The target was universal stress protein E from Gammaproteobacteria, or possibly one domain of it, and the binder was a 65-residue miniprotein.

Target sequence: MAMYQNMLVVIDPNQDDQPALRRAVYLHQRIGGKIKAFLPIYDFSYEMTTLLSPDERTAMRQGVISQRTAWIREQAKYYLEAGVPIEIKVVWHNRPFEAIIQEVIAGSHDLVLKMAHQHDRLEAVIFTPTDWHLLRKCPSPVWMVKDQPWPEAAKPWSP

Starting binder: GFKVTVLKPIPNVTVEPREDRLIFTVYPSSSEDEPAEYLVEDSEGDRFLVVVEPDGSAIVFPERQ

Modelled complex:
Amino acid sequence: MAMYQNMLVVIDPNQDDQPALRRAVYLHQRIGGKIKAFLPIYDFSYEMTTLLSPDERTAMRQGVISQRTAWIREQAKYYLEAGVPIEIKVVWHNRPFEAIIQEVIAGSHDLVLKMAHQHDRLEAVIFTPTDWHLLRKCPSPVWMVKDQPWPEAAKPWSP
Amino acid sequence: GFKVTVLKPIPNVTVEPREDRLIFTVYPSSSEDEPAEYLVEDSEGDRFLVVVEPDGSAIVFPERQ
Repeated sequence: MAMYQNMLVVIDPNQDDQPALRRAVYLHQRIGGKIKAFLPIYDFSYEMTTLLSPDERTAMRQGVISQRTAWIREQAKYYLEAGVPIEIKVVWHNRPFEAIIQEVIAGSHDLVLKMAHQHDRLEAVIFTPTDWHLLRKCPSPVWMVKDQPWPEAAKPWSP
Repeated sequence: GFKVTVLKPIPNVTVEPREDRLIFTVYPSSSEDEPAEYLVEDSEGDRFLVVVEPDGSAIVFPERQ
């Protein structure tokens, strides 16, 4: 039985480097499988503005989704060129951990990869209350990936 | 809070439960060490296996009640 053949990678919206995606590609290279790069986004200021009509608001949301999709594609560019099977999905959702869990169930993902919070000075990885909401409810294993520069992260896990 | 039971310790990884978070401190070590294993019980009584590699990455498995 093949395990971890349908990976869900939670994209960190706050940085270009995506350690969780890199780890999923590493795993793909060893055991195969496909990858979905998933980003739930929500902008409260866009939803609360009174300056836009409903049609303008819908168009704005689609524009942001398109922009973030293109941004993820740029971060995954070399993997995509190498033929790694990465689907990119950006959704508008005001509860990101619920969106992740819903996507795991809907897509039958058997592994989730997400970047862990870290404390720079202590080499510590932190499971925050927000992380724990995901960890306790997710029906599949969650790999909390350490945010390390590629050369440092590669040493114990040769790609 | 969290209750943590150490199932399989390794020298370079310690765990510190706080009110609302878990902190895993990972010191440099040889690359040959096996992963640490912890049983973590959250405030709702649910239990999870947490496996921490010597490089600091961790995988959390769902555990049935």

The site included two target strands, A124 to F127 and V142 to V145, and a helix bearing W132, L135 and R136. Binder strands paired with both target strands through backbone hydrogen bonds. All structures and binding outcomes here were predicted computationally, and none was measured.

Each candidate was made from the running best and compared with it. Residues numbered above 65 are the target's, and the rest are the binder's unless stated otherwise.

## Candidate 1: E44->F + S57->T

Loop residue E44 formed a salt bridge with R136, while strand residue S57 hydrogen-bonded to target R23 and the K146 backbone. The candidate came out far behind in the prediction and was dropped. No reliable binding arrangement emerged, so neither the lost charge nor the added branching could be singled out.

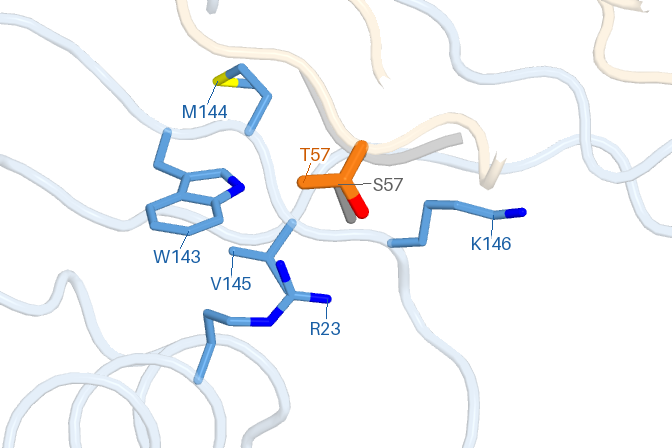
S57->T near target R23, M144 and K146, with the old side chain gray, the new one orange and target residues blue. Dashes in these pictures mark polar contacts in a single prediction; the description keeps to bonds found in a majority of the models.

## Candidate 2: F2->Y

F2, on the first strand, rested against W132. The replacement was computed to be unfavorable. Tyrosine still reached W132, but R21 lost contact with P129. The added hydroxyl may have suited this nonpolar contact poorly.

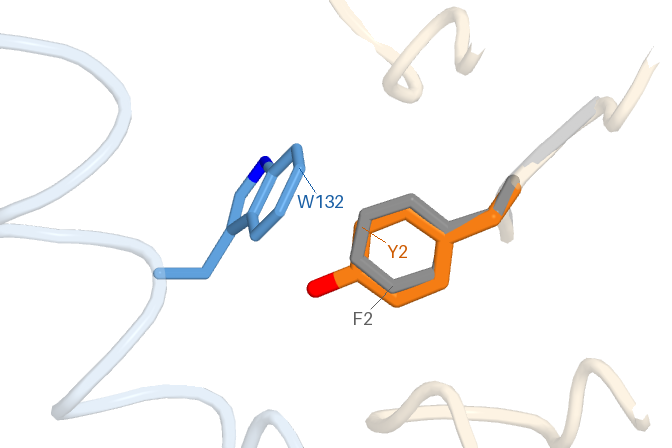
F2->Y beside target W132.

## Candidate 3: F24->I + F48->W

Both were strand residues: F24 paired with the V125 backbone and touched F127, and F48 lay against W132 and R136. This candidate came out ahead in the prediction and became the running best. I24 kept its predecessor's contacts, as did W48, which added a hydrogen bond to the L135 backbone. Tryptophan's ring NH can donate such a bond, and isoleucine suits strands, so either might have helped.

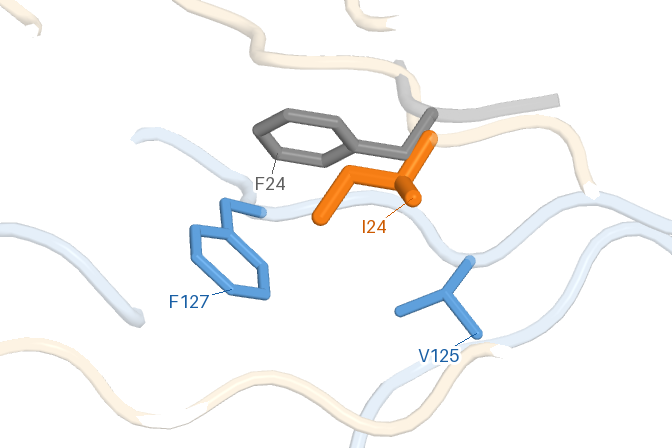
F24->I with target V125 and F127.

## Candidate 4: F61->L

F61, on the last strand, sat against P141. Leucine was computed to be unfavorable. It still touched P141, but neighboring P62 lost S140 and P141. A flat aromatic ring probably fitted the proline better and steadied the strand's end.

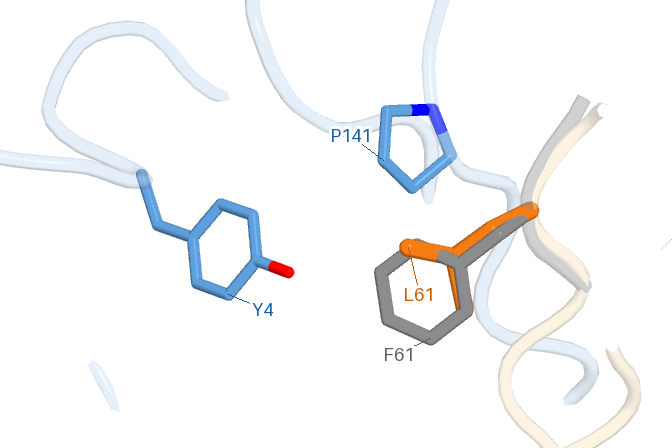
F61->L near target Y4 and P141.

## Candidate 5: W48->F + D55->E

W48 touched W132 and R136 and bonded to the L135 backbone; loop residue D55 made a salt bridge with target R23. The prediction was essentially level, so the running best stayed. F48 gave up the hydrogen bond, while the longer E55 kept its bridge and added hydrogen bonds to K146 and Q148. E44 and D46 also gained bridges to R136, so gains and losses may have canceled.

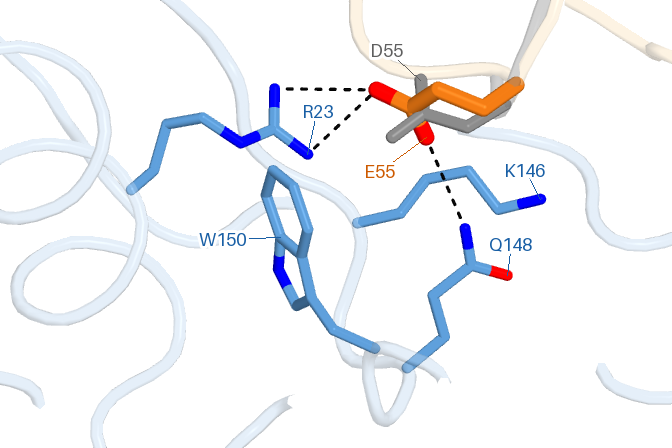
D55->E among target R23, K146, Q148 and W150.

## Candidate 6: D46->N + E63->L

Neither D46, on a strand, nor E63, in a loop, had a persistent target contact in the running best. Together the replacements were computed to be favorable, and both were kept. N46 only grazed R136 and L63 made no lasting contact, but L22 gained W132 and W48 gained L135, while P62 lost P141. Removing two negative charges may have helped the hydrophobic packing settle.

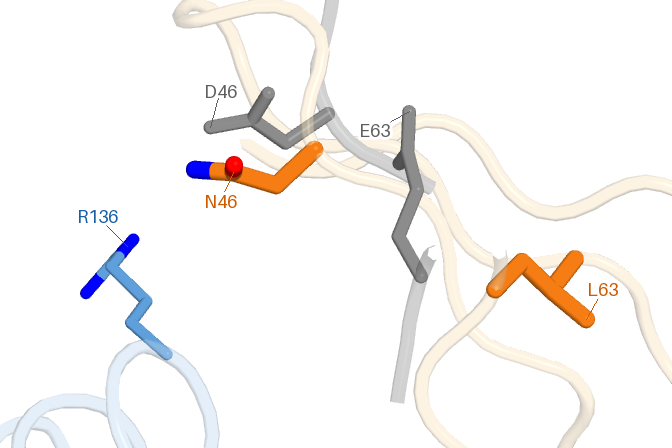
D46->N + E63->L, with target R136.

## Candidate 7: I10->R

I10 lay in a loop without consistent target contact. Arginine came out ahead in the prediction and was carried forward. It found no steady partner either, leaving the gain unexplained by contacts, though adding positive charge to this acidic binder could have mattered.

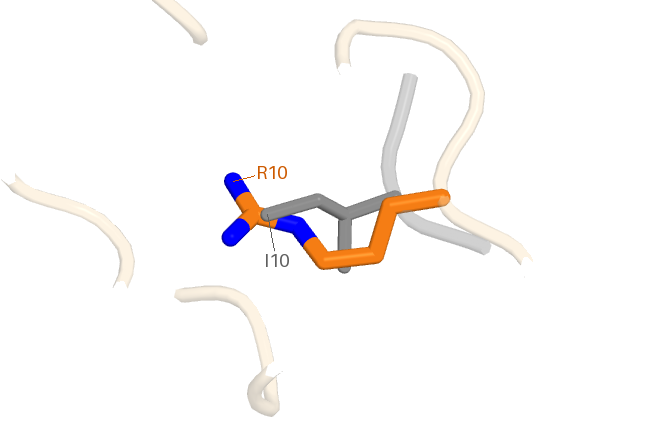
I10->R, with no target residue close enough to draw.

## Candidate 8: E32->Q

Loop residue E32 also lacked a regular partner on the target. The computed outcome hardly moved, and E32 stayed. Glutamine made no lasting contact, so reducing negative charge was evidently not helpful everywhere.

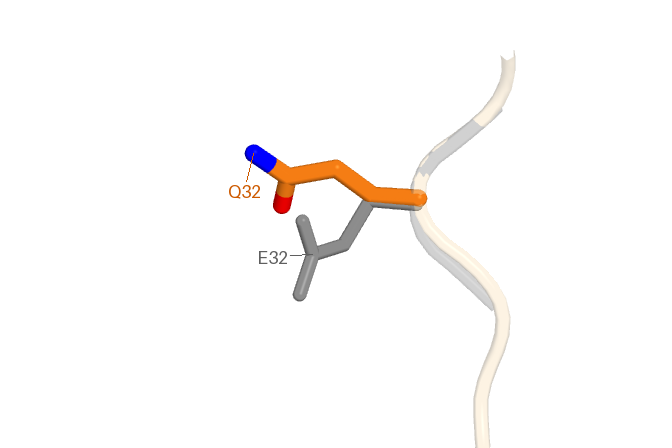
E32->Q, with no target residue near enough to show.

## Candidate 9: R21->Y + I59->L

On the two pairing strands, R21 touched I126 and P129, and I59 touched W143. The pair came out about even in the prediction and was not adopted. Y21 added T128 to arginine's contacts, and L59 still met W143. Both positions appeared to accept another side chain with enough nonpolar surface.

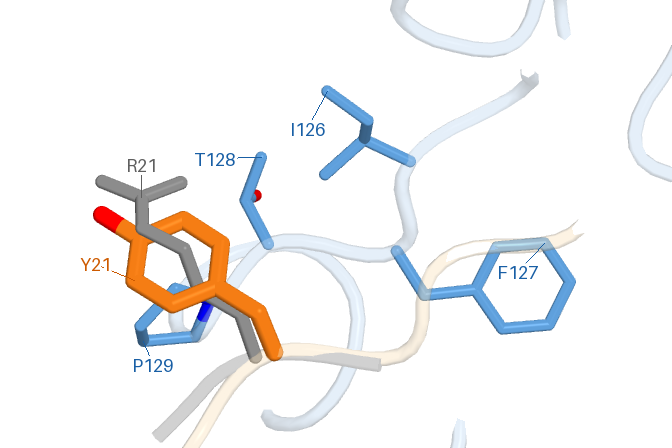
R21->Y alongside target I126, T128 and P129.

## Candidate 10: W48->F + A58->V

W48 now lay against W132, L135 and R136 and retained its hydrogen bond, while strand residue A58 paired with the M144 backbone. The combination was computed to be strongly unfavorable. F48 kept the packing but lost the bond; V58 kept the pairing and touched F127. Because F48 had been tolerated in candidate 5, albeit in different company, crowding by valine was the likelier cause.

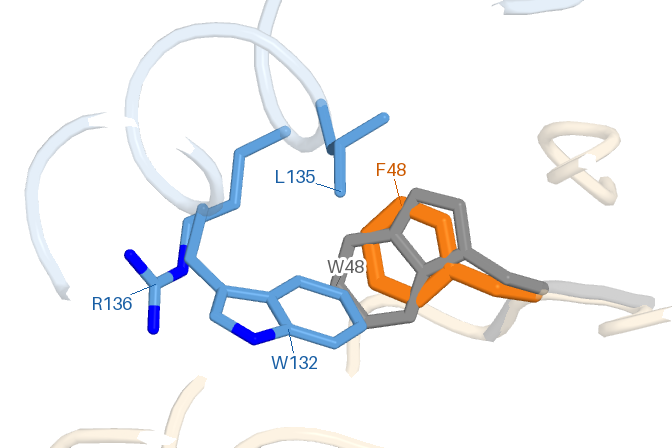
W48->F against target W132, L135 and R136.

## Candidate 11: A58->F

A58, with its backbone link to M144, was replaced alone. This candidate fell far behind in the prediction. F58 kept the link and pressed against M144, but R21 lost I126 and I24 lost F127. The ring seemed to gain its own contact by displacing the binder's other pairing strand.

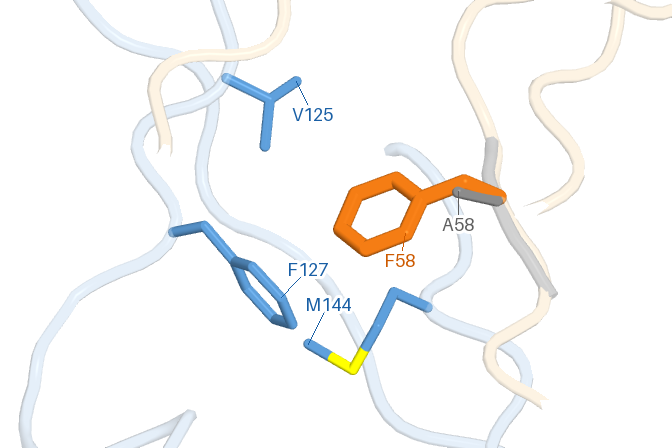
A58->F among target V125, F127 and M144.

## Candidate 12: R21->Y + Y27->P

R21 rested on I126 and P129, whereas loop residue Y27 had no stable contact. The prediction showed little difference, and neither replacement was kept. Y21 again reached T128, and P27 gained no partner. The loop apparently accommodated proline's restricted backbone.

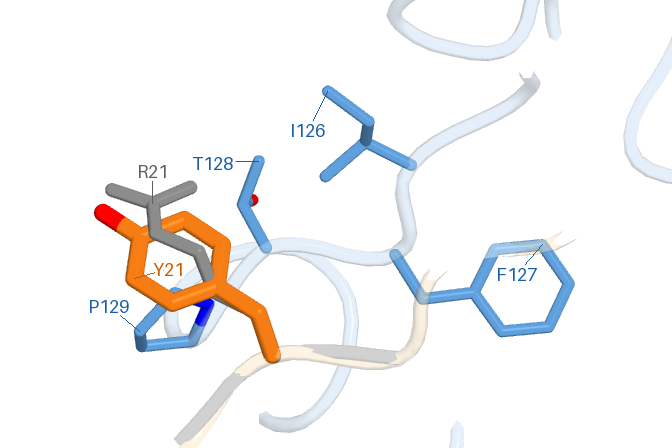
R21->Y near target I126, T128 and P129.

## Candidate 13: I59->L

I59 leaned on W143. Exchanging it for its isomer was computed to be neutral, so isoleucine remained. Leucine made the same contact, suggesting that the branch position mattered little against this ring.

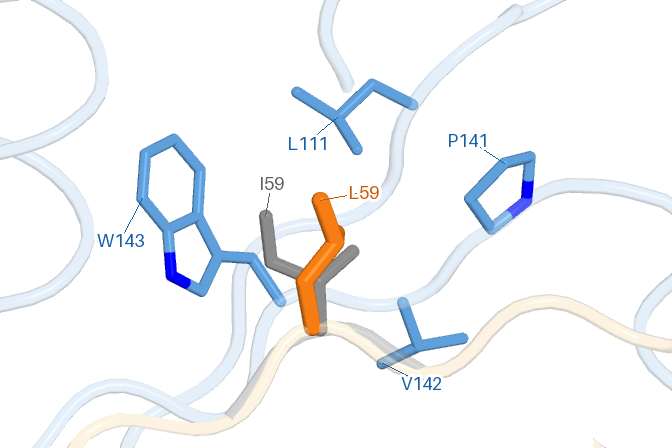
I59->L with target L111, P141 and W143.

## Candidate 14: R21->Y + T25->S

R21 contacted I126 and P129, and T25, on the same strand, just brushed E123 and A124. The candidate came out behind in the prediction. Y21 added T128, and S25 kept the faint contacts. Tyrosine had been tolerated before, so suspicion fell on serine, which favors strands less than threonine does.

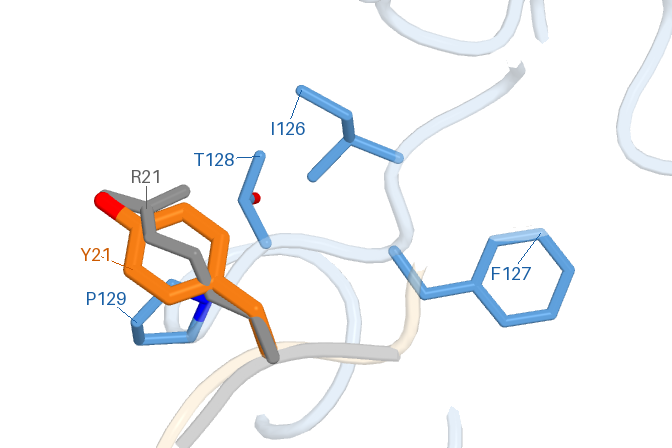
R21->Y beside target I126, T128 and P129.

## Candidate 15: E32->Q + I59->L

E32 had no enduring contact, and I59 met W143. Combined, the replacements left the prediction about where it was and were set aside. Q32 still lacked a partner and L59 still touched W143, consistent with their neutral results separately.

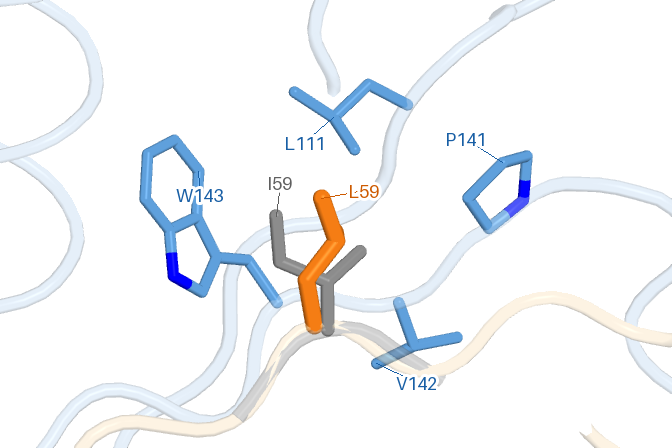
I59->L near target V142 and W143.

## Candidate 16: A58->L + V60->Y

A58 and V60 paired with the backbones of M144 and V142, and V60 also touched F127 and L135. The computed result was strongly unfavorable. Both pairings survived and Y60 reached M144, but L22 lost its backbone bond to F127, D20 lost P129 and R21 lost I126. The combined bulk probably pried that stretch away, though the two contributions could not be separated.

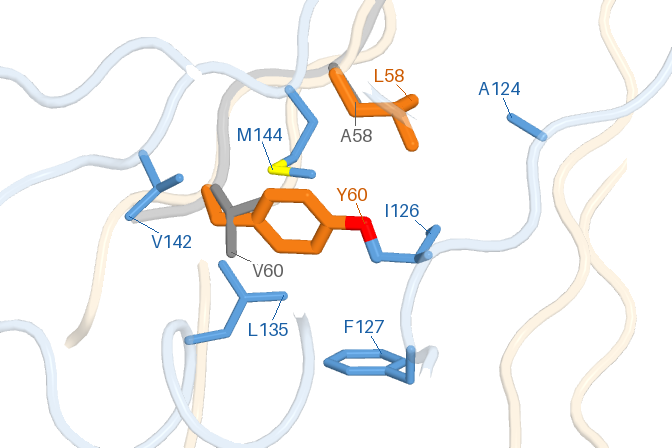
A58->L + V60->Y with target F127, L135, V142 and M144.

## Candidate 17: R21->Y

R21, lying against I126 and P129, was now replaced by itself. The prediction put this candidate level with the running best, which stood. Tyrosine's extra contact with T128 brought no evident gain, strengthening the inference that T25->S had set back candidate 14.

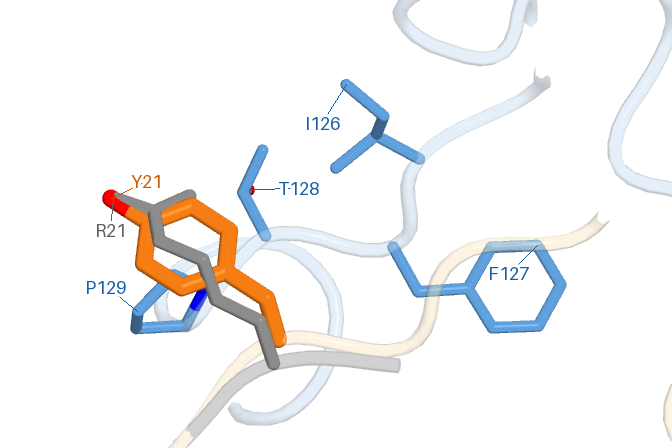
R21->Y with target I126, F127, T128 and P129.

## Candidate 18: A58->E + I59->L

A58 bonded to the M144 backbone, and I59 touched W143. The candidate landed far behind in the prediction. E58 reached I126 and L59 added W157, while R21 shifted to V125 and T128 and L22 lost its backbone bond to F127. Since L59 alone was neutral, the likely cause was a larger, charged side chain in tight, nonpolar surroundings.

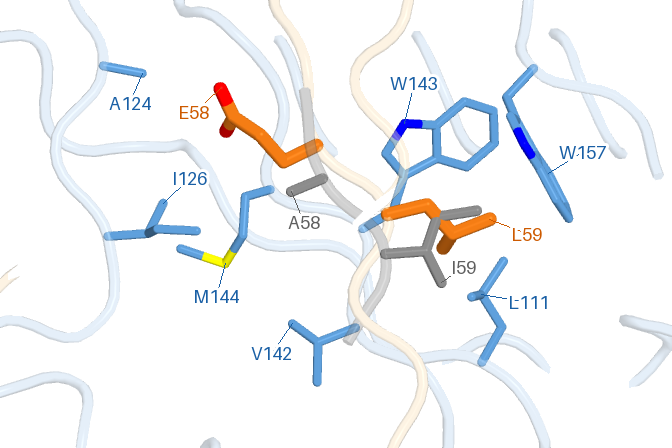
A58->E + I59->L near target I126, W143, M144 and W157.

## Candidate 19: I24->R + D42->N

I24 paired with V125 and touched F127; strand residue D42 formed a salt bridge with R136. These replacements were computed to be highly unfavorable. R24 left F127 and paired with A124 instead, N42 scarcely reached R136, and D20 and R21 lost P129. Either the disturbed strand pairing or the missing salt bridge could have been responsible.

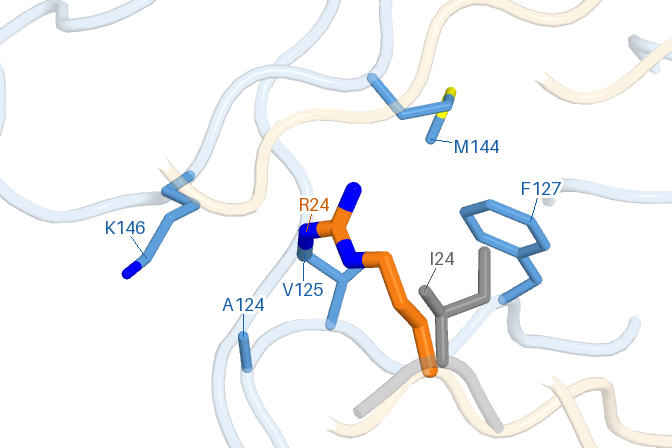
I24->R among target A124, V125 and F127.

## The resulting design

Candidate 7 was the best overall, carrying I10->R + F24->I + D46->N + F48->W + E63->L. It came out far ahead of the starting binder in the prediction, with a confidently modelled interface.

Final binder: GFKVTVLKPRPNVTVEPREDRLIITVYPSSSEDEPAEYLVEDSEGNRWLVVVEPDGSAIVFPLRQ

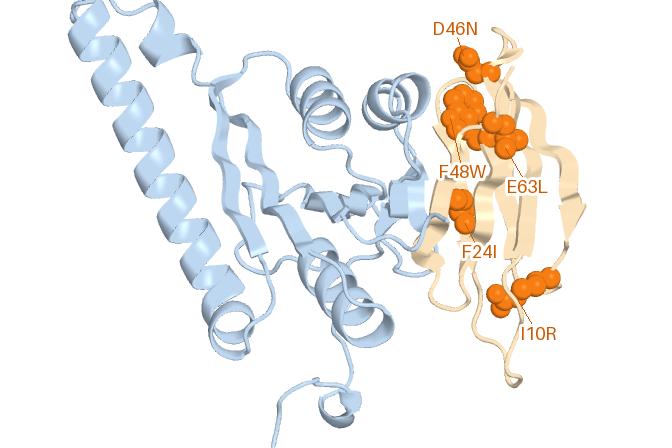
The final complex, with the target pale blue, the binder pale orange and side chains that differ from the start as orange spheres.

## What the predictions favored

The predictions favored backbone pairing along both target strands: binder positions 22 and 24 with F127 and V125, and 58 and 60 with M144 and V142. Nonpolar L22, I24 and V60 covered F127, while F2, L22 and W48 covered W132. Phenylalanine was preferred to tyrosine at 2 and to leucine at 61. Around the edge, D42 and D55 supplied negative charges for target R136 and R23, and S57 bonded to K146, though none of these was tested alone.

Position 21 accepted arginine or tyrosine, and 59 isoleucine or leucine. The clearest thing to avoid was anything larger than alanine at 58, since every such candidate fell far behind. Serine at 25, tyrosine at 60, arginine at 24 with asparagine at 42, and phenylalanine at 44 with threonine at 57 were also suspect, on evidence from paired replacements. Above all, the predictions favored side chains that fitted without pushing the paired strands apart.